# Redesigning a minibinder against a rubrerythrin domain

The surface covered by the binder was largely helical, with exposed aromatic and aliphatic side chains among a few polar ones. It belonged to a rubrerythrin diiron-binding domain-containing protein from Syntrophobacteraceae. All structures and effects on binding below were computer predictions, plausible but not measured.

Target: MFNAVEVLKMAVRIEENGEKFYRKAMDIQEDSQLRQILQELAGDEARHAQWFEAMRERLSREREDEERWVQEVSGDLLQSMIGDQTFSLKEVDPADLDSVEKILETALEFEKDSILFYDMLRGFMDEGESAKALQDIIAEEKLHVEILEARLKALHPARVSA

Starting binder: SMEQERLLKEIEELLAYAEKEGAKLEKKYPDNRVVLEIVFYTQQIKELLEAVKANGAPVDDLRKVLNKLKAIEKAIKKARKKLEGN

The 86-residue binder laid its second and third helices along a target helix bearing Trp69, Val70, Val73, Ser74, Leu77 and Met81. Every mutation was made in the binder, and each mutant was built from, and compared with, the best design so far.

## 1. Asn32→His

Asn32, in the loop before helix 2, only grazed the target's Trp69 and Val70. With histidine there, the modelled interface was essentially unchanged, and the starting design was retained. His32 rested against Trp69, but the binder's Arg33 lost touch with Val70, so gain and loss may have cancelled.

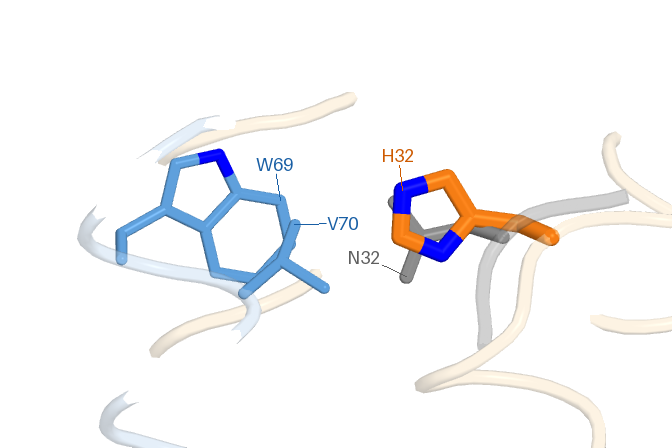
Asn32→His beside Trp69 and Val70, with the old side chain gray, the new one orange and target residues blue. Throughout, dashed lines are the polar contacts of just the one model drawn; the text counts only contacts that most of the models share.

## 2. Glu37→Asp

Glu37, on helix 2, lay against the target's Phe2 and hydrogen-bonded to Ser74. Shortening it made little difference in silico, and the mutation was not kept. Asp37 still bonded to Ser74 and added a bond to the Phe2 backbone, suggesting that either carboxylate could serve this hydroxyl.

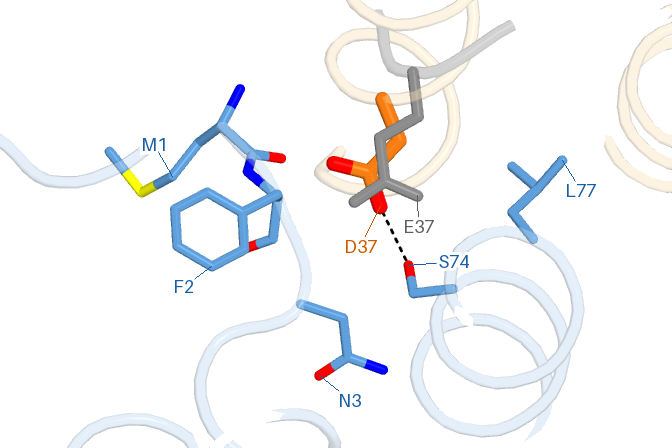
Glu37→Asp with the target's Phe2, Ser74 and Leu77.

## 3. Lys82→Glu

Lys82, near the end of helix 3, leaned on the target's Trp69. The charge reversal strengthened the modelled interaction, giving a new best design so far. Glu82 also leaned on Trp69, while the binder's Phe40 moved from Phe124 toward Gly123, and Arg33 and Glu37 left Phe2. These contacts offered no clear explanation, although glutamate may have eased repulsion within this lysine-rich helix.

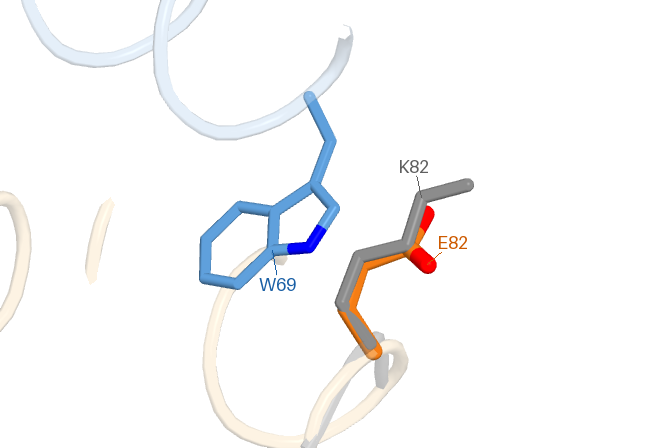
Lys82→Glu beside the target's Trp69, with the old binder laid onto the new pose.

## 4. Glu37→Phe + Tyr41→Ala + Lys78→Tyr

Glu37 bonded to the target's Ser74, Tyr41 on helix 2 covered Leu77, Met81 and Gly123, and Lys78 on helix 3 lay across Trp69 and Val73. The modelled interface deteriorated sharply, and the mutant was dropped. No reliable binding arrangement emerged. Losing both a hydrogen bond and a large central ring was a plausible cause, but the individual effects could not be separated.

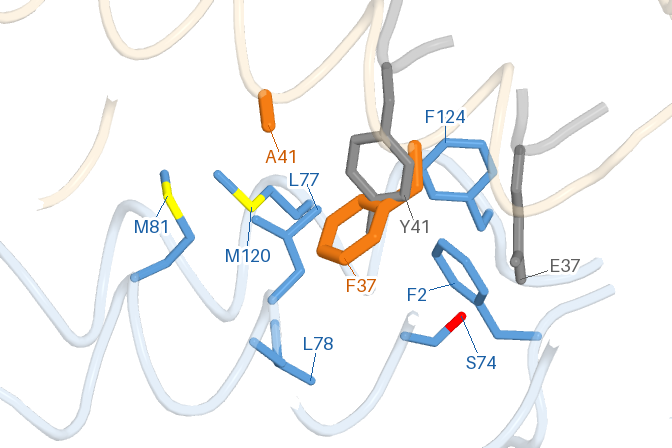
Glu37→Phe and Tyr41→Ala with the target's Ser74, Leu77 and Met81.

## 5. Phe40→Tyr + Ile72→Trp

Phe40, on helix 2, sat against the target's Arg122 and Gly123, and Ile72, on helix 3, against Met81. The pair underperformed in silico and was set aside. The binder shifted: Tyr40 met Phe2, Trp72 spread over Leu77, Ser80 and Met81, and the binder's Asn32 and Val34 left Trp69. The added bulk may have levered it away from that tryptophan.

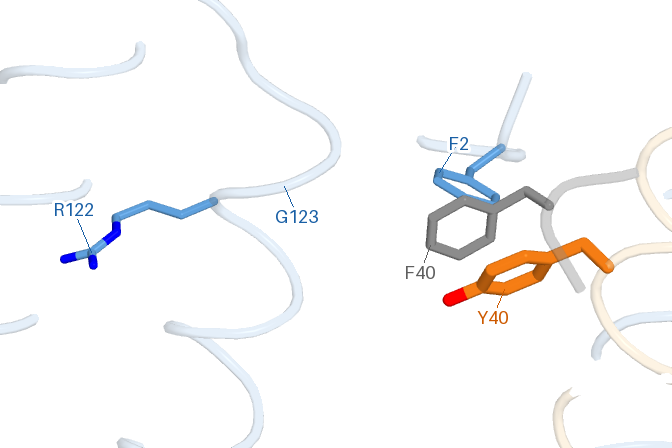
Phe40→Tyr with the target's Phe2, Arg122 and Gly123.

## 6. Glu37→Leu + Ile38→Tyr + Ile72→Glu

Glu37 bonded to the target's Ser74, neighboring Ile38 brushed Leu77, and Ile72 contacted Met81. The modelled interaction became much weaker, and none of the three was kept. The binder's placement was too uncertain to assign contacts. Removing the serine's partner, crowding the helix face or putting a charge beside methionine could each have contributed.

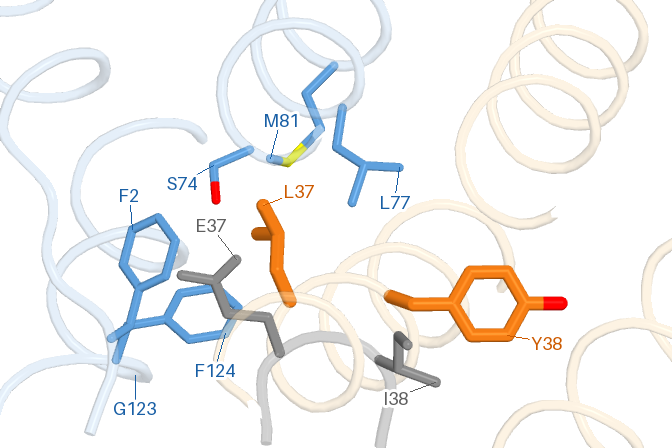
Glu37→Leu and Ile38→Tyr with the target's Ser74, Leu77 and Met81.

## 7. Ile38→Met

Ile38 made only glancing contact with the target's Leu77. Methionine underperformed in silico, so isoleucine stayed. Met38 reached Leu77 no better, and the binder's Val34 replaced Glu37 in packing against Ser74. The more flexible chain may have supported helix 2 less well, though the contacts left the cause unclear.

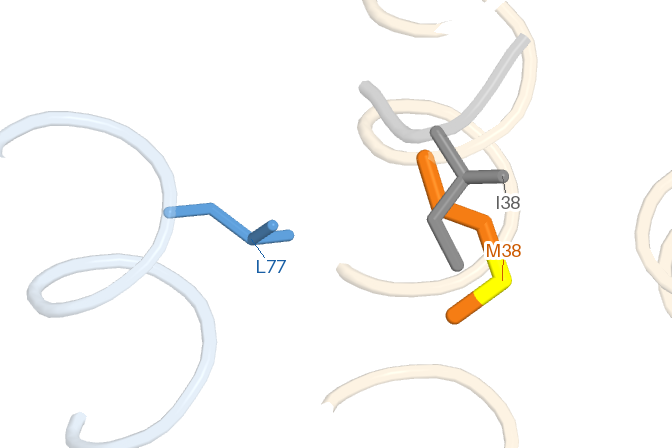
Ile38→Met beside the target's Leu77.

## 8. Asn32→Asp + Glu37→Arg + Lys68→Leu

Asn32 now rested on the target's Trp69, Glu37 bonded to Ser74, and Lys68 on helix 3 lay against Met81 and bonded to its backbone. This mutant underperformed badly in silico and was discarded. It docked differently: Asp32 had no stable partner, Arg37 met Phe87 and Leu116 and formed a salt bridge with Asp113, and Leu68 met Met120 and Phe124. The original polar contacts had probably helped to position the binder.

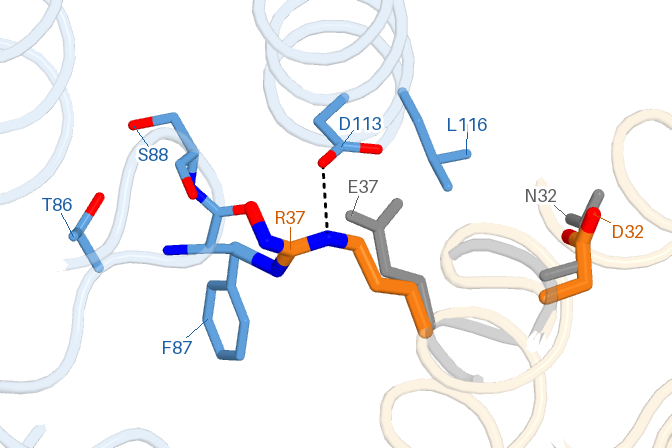
Glu37→Arg and Asn32→Asp with the target's Phe87, Asp113 and Leu116, the old binder laid onto the new pose.

## 9. Glu37→Phe + Ala71→Gln

Glu37 bonded to the target's Ser74, while Ala71 on helix 3 skimmed Leu77, Ser80 and Met81. The modelled interface deteriorated, and both mutations were abandoned. Phe37 touched Phe2, Ser74, Leu77, Leu78 and Met81, and Gln71 touched Ser80. However, Ser74 lost its hydrogen bonds from both position 37 and the binder's Arg33. Broad nonpolar contact apparently did not compensate, although Gln71 may have shared the blame.

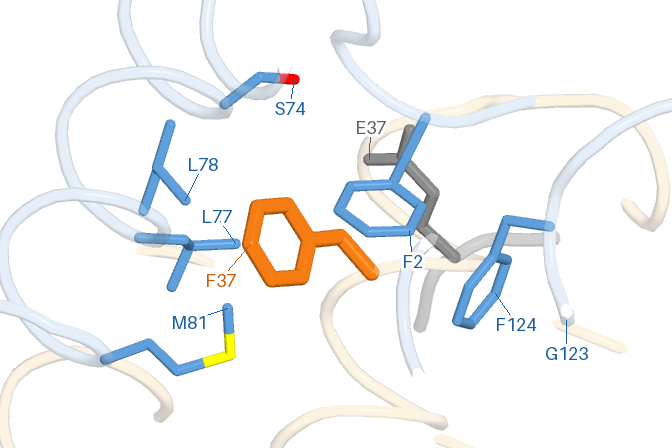
Glu37→Phe among the target's Phe2, Ser74, Leu77, Leu78 and Met81.

## 10. Lys78→Trp

Lys78 stretched across the target's Trp69 and Val73. Tryptophan weakened the modelled interaction and was not adopted. It kept Val73 but traded Trp69 for Glu72. A slender, flexible chain seemed to fit here better than a rigid ring, and lysine's charge may also have suited the nearby glutamate.

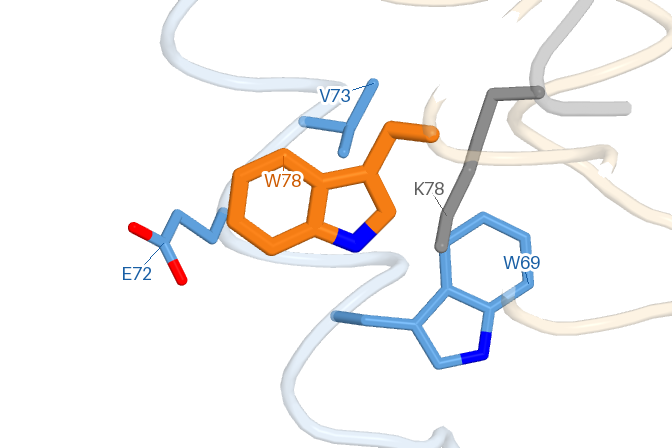
Lys78→Trp with the target's Trp69, Glu72 and Val73.

## 11. Tyr17→Trp + Asn32→His

Tyr17, on helix 1, had no lasting contact with the target, while Asn32 rested on Trp69. The modelled interface improved, making this the best design so far. Trp17 stayed clear of the target, and His32 lay against Trp69. Histidine alone had been neutral, so Trp17 may have helped through the binder's own fold, but that earlier comparison lacked Glu82 and could not settle the matter.

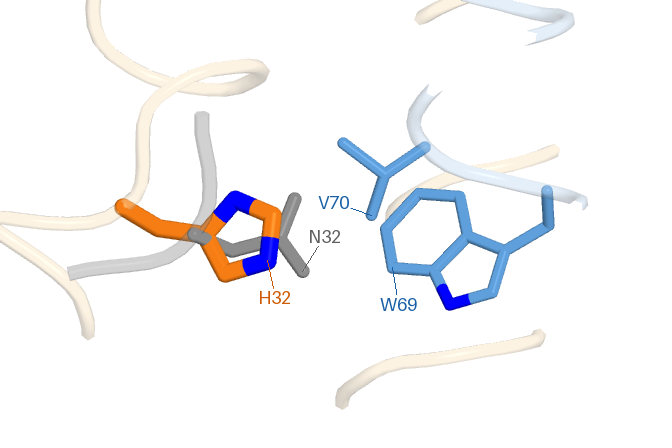
Asn32→His with the target's Trp69 and Val70.

## 12. Leu36→Lys + Ile45→Thr + Lys77→Asn

Leu36 on helix 2 and Lys77 on helix 3 made no consistent target contact, whereas Ile45 on helix 2 touched the target's Met81. The mutant outperformed the best design so far in silico and replaced it. Lys36 and Asn77 remained outside the interface, and Thr45 only brushed Met81. The contacts did not account for the gain, and no single mutation could be credited.

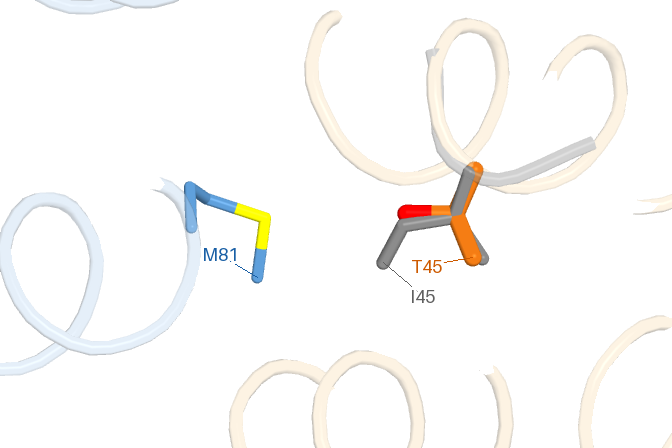
Ile45→Thr beside the target's Met81.

## 13. Phe40→Leu + Glu82→Asp

Phe40 covered the target's Arg122 and Gly123, and Glu82 leaned on Trp69. The modelled interaction weakened greatly, so both original residues stayed. Asp82 still reached Trp69, but Leu40 merely grazed Phe124, and the binder's Tyr41 lost a hydrogen bond to the Phe124 backbone. This pointed toward position 40 without proving it: a flat ring can lie closely over glycine, which has no side chain.

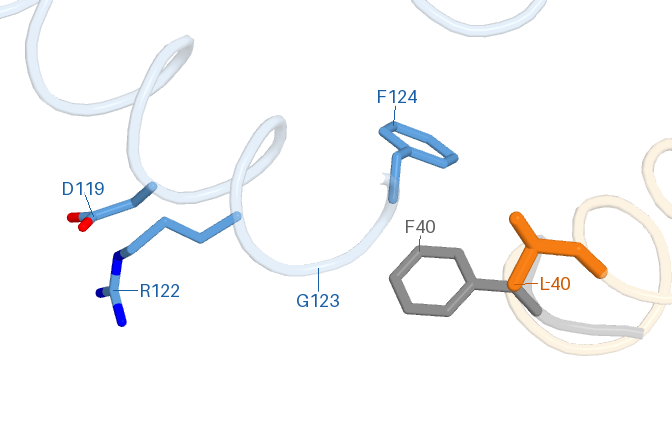
Phe40→Leu with the target's Arg122, Gly123 and Phe124.

## 14. Lys78→His + Ala79→Glu

Both Lys78 and Ala79 contacted the target's Trp69, and Lys78 also reached Val73. A steep deterioration of the modelled interface ruled this pair out. No dependable docked structure was obtained. Glutamate may have been too large and polar for the alanine's place, and histidine may have failed to match lysine's reach.

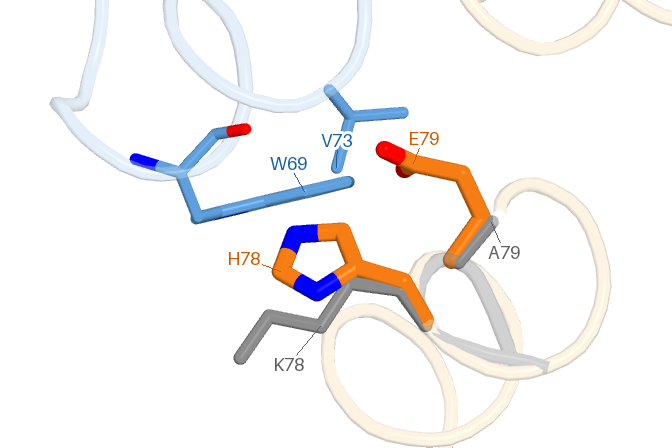
Lys78→His and Ala79→Glu with the target's Trp69 and Val73, the mutant laid onto the earlier design's pose.

## 15. Val34→Ile + Gln44→Glu + Arg63→Lys

On helix 2, Val34 nestled among the target's Trp69, Val70 and Val73, and Gln44 bonded to the Asp119 backbone. The binder's Arg63, on helix 3, had no regular target partner. These conservative changes underperformed in silico and were not carried forward. Ile34 added contact with Ser74 and Lys63 stayed clear, but Glu44 lost its bond and barely reached Met120. Unlike glutamine, charged glutamate cannot donate a hydrogen bond to a backbone carbonyl, which may have explained the decline.

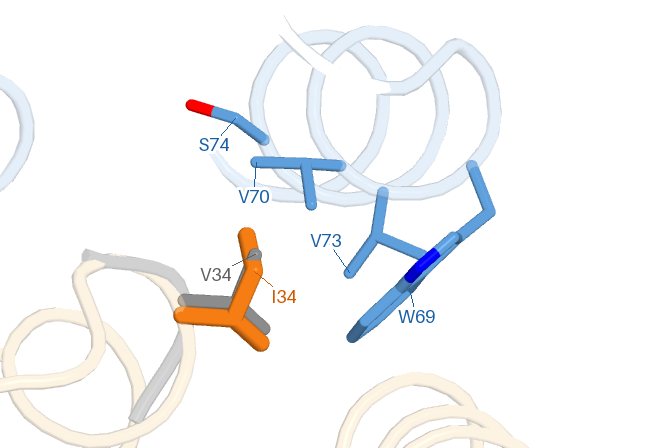
Val34→Ile with the target's Trp69, Val70, Val73 and Ser74.

## 16. Glu37→Asp + Phe40→Leu + Tyr41→Glu

Glu37 bonded to the target's Ser74, and Phe40 covered Arg122 and Gly123. Tyr41 lay on Leu77, Met81 and Gly123 and bonded to the backbones of Met120 and Phe124. The modelled interaction was far weaker, and the mutant was rejected. Asp37 kept Ser74 and reached Met1 and Phe2, Leu40 touched Phe124, and Glu41 bonded only to Ser80. The binder's Lys68 and Ile72 also lost their packing on Met81. Since Asp37 had earlier been tolerated, losing the aromatic rings was the likelier cause.

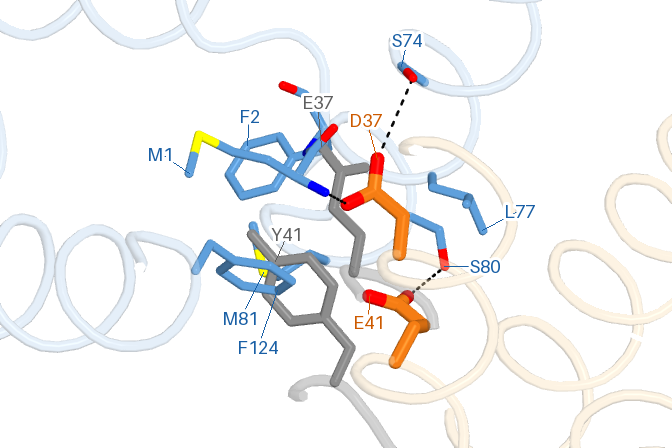
Tyr41→Glu and Glu37→Asp with the target's Phe2, Ser74, Leu77, Ser80 and Met81.

## What the predictions favored

The overall best was mutant 12, carrying Tyr17→Trp + Asn32→His + Leu36→Lys + Ile45→Thr + Lys77→Asn + Lys82→Glu. It far outperformed the starting design in silico, and its interface was predicted with confidence.

Final binder: SMEQERLLKEIEELLAWAEKEGAKLEKKYPDHRVVKEIVFYTQQTKELLEAVKANGAPVDDLRKVLNKLKAIEKAINKARKELEGN

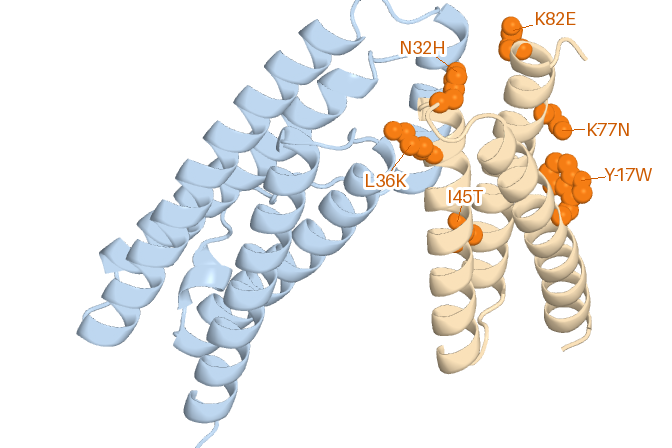
The final complex, with the target pale blue, the binder pale orange and side chains differing from the start as orange spheres.

The predictions favored enclosing the target's Trp69 with the binder's His32, compact Val34 and Ala79, flexible Lys78, Leu83 and Glu82, the last preferred over lysine. They favored a carboxylate at binder position 37 for the target's Ser74, alongside Arg33, which also formed a salt bridge with Glu66.

Farther along, the favored binder placed Phe40 over the target's Gly123, Tyr41 between Leu77, Met81 and the backbone of Met120 and Phe124, and a donor, Gln44, at the Asp119 backbone. Its Lys68 and Ile72 held the target's Met81.

The predictions argued against methionine at binder position 38 and tryptophan at 78. With less certainty, because the mutations came in groups, they also argued against removing the rings at 40 and 41, placing glutamate at 44, 72 or 79, and trading the hydrogen bonds to Ser74 for hydrophobic bulk.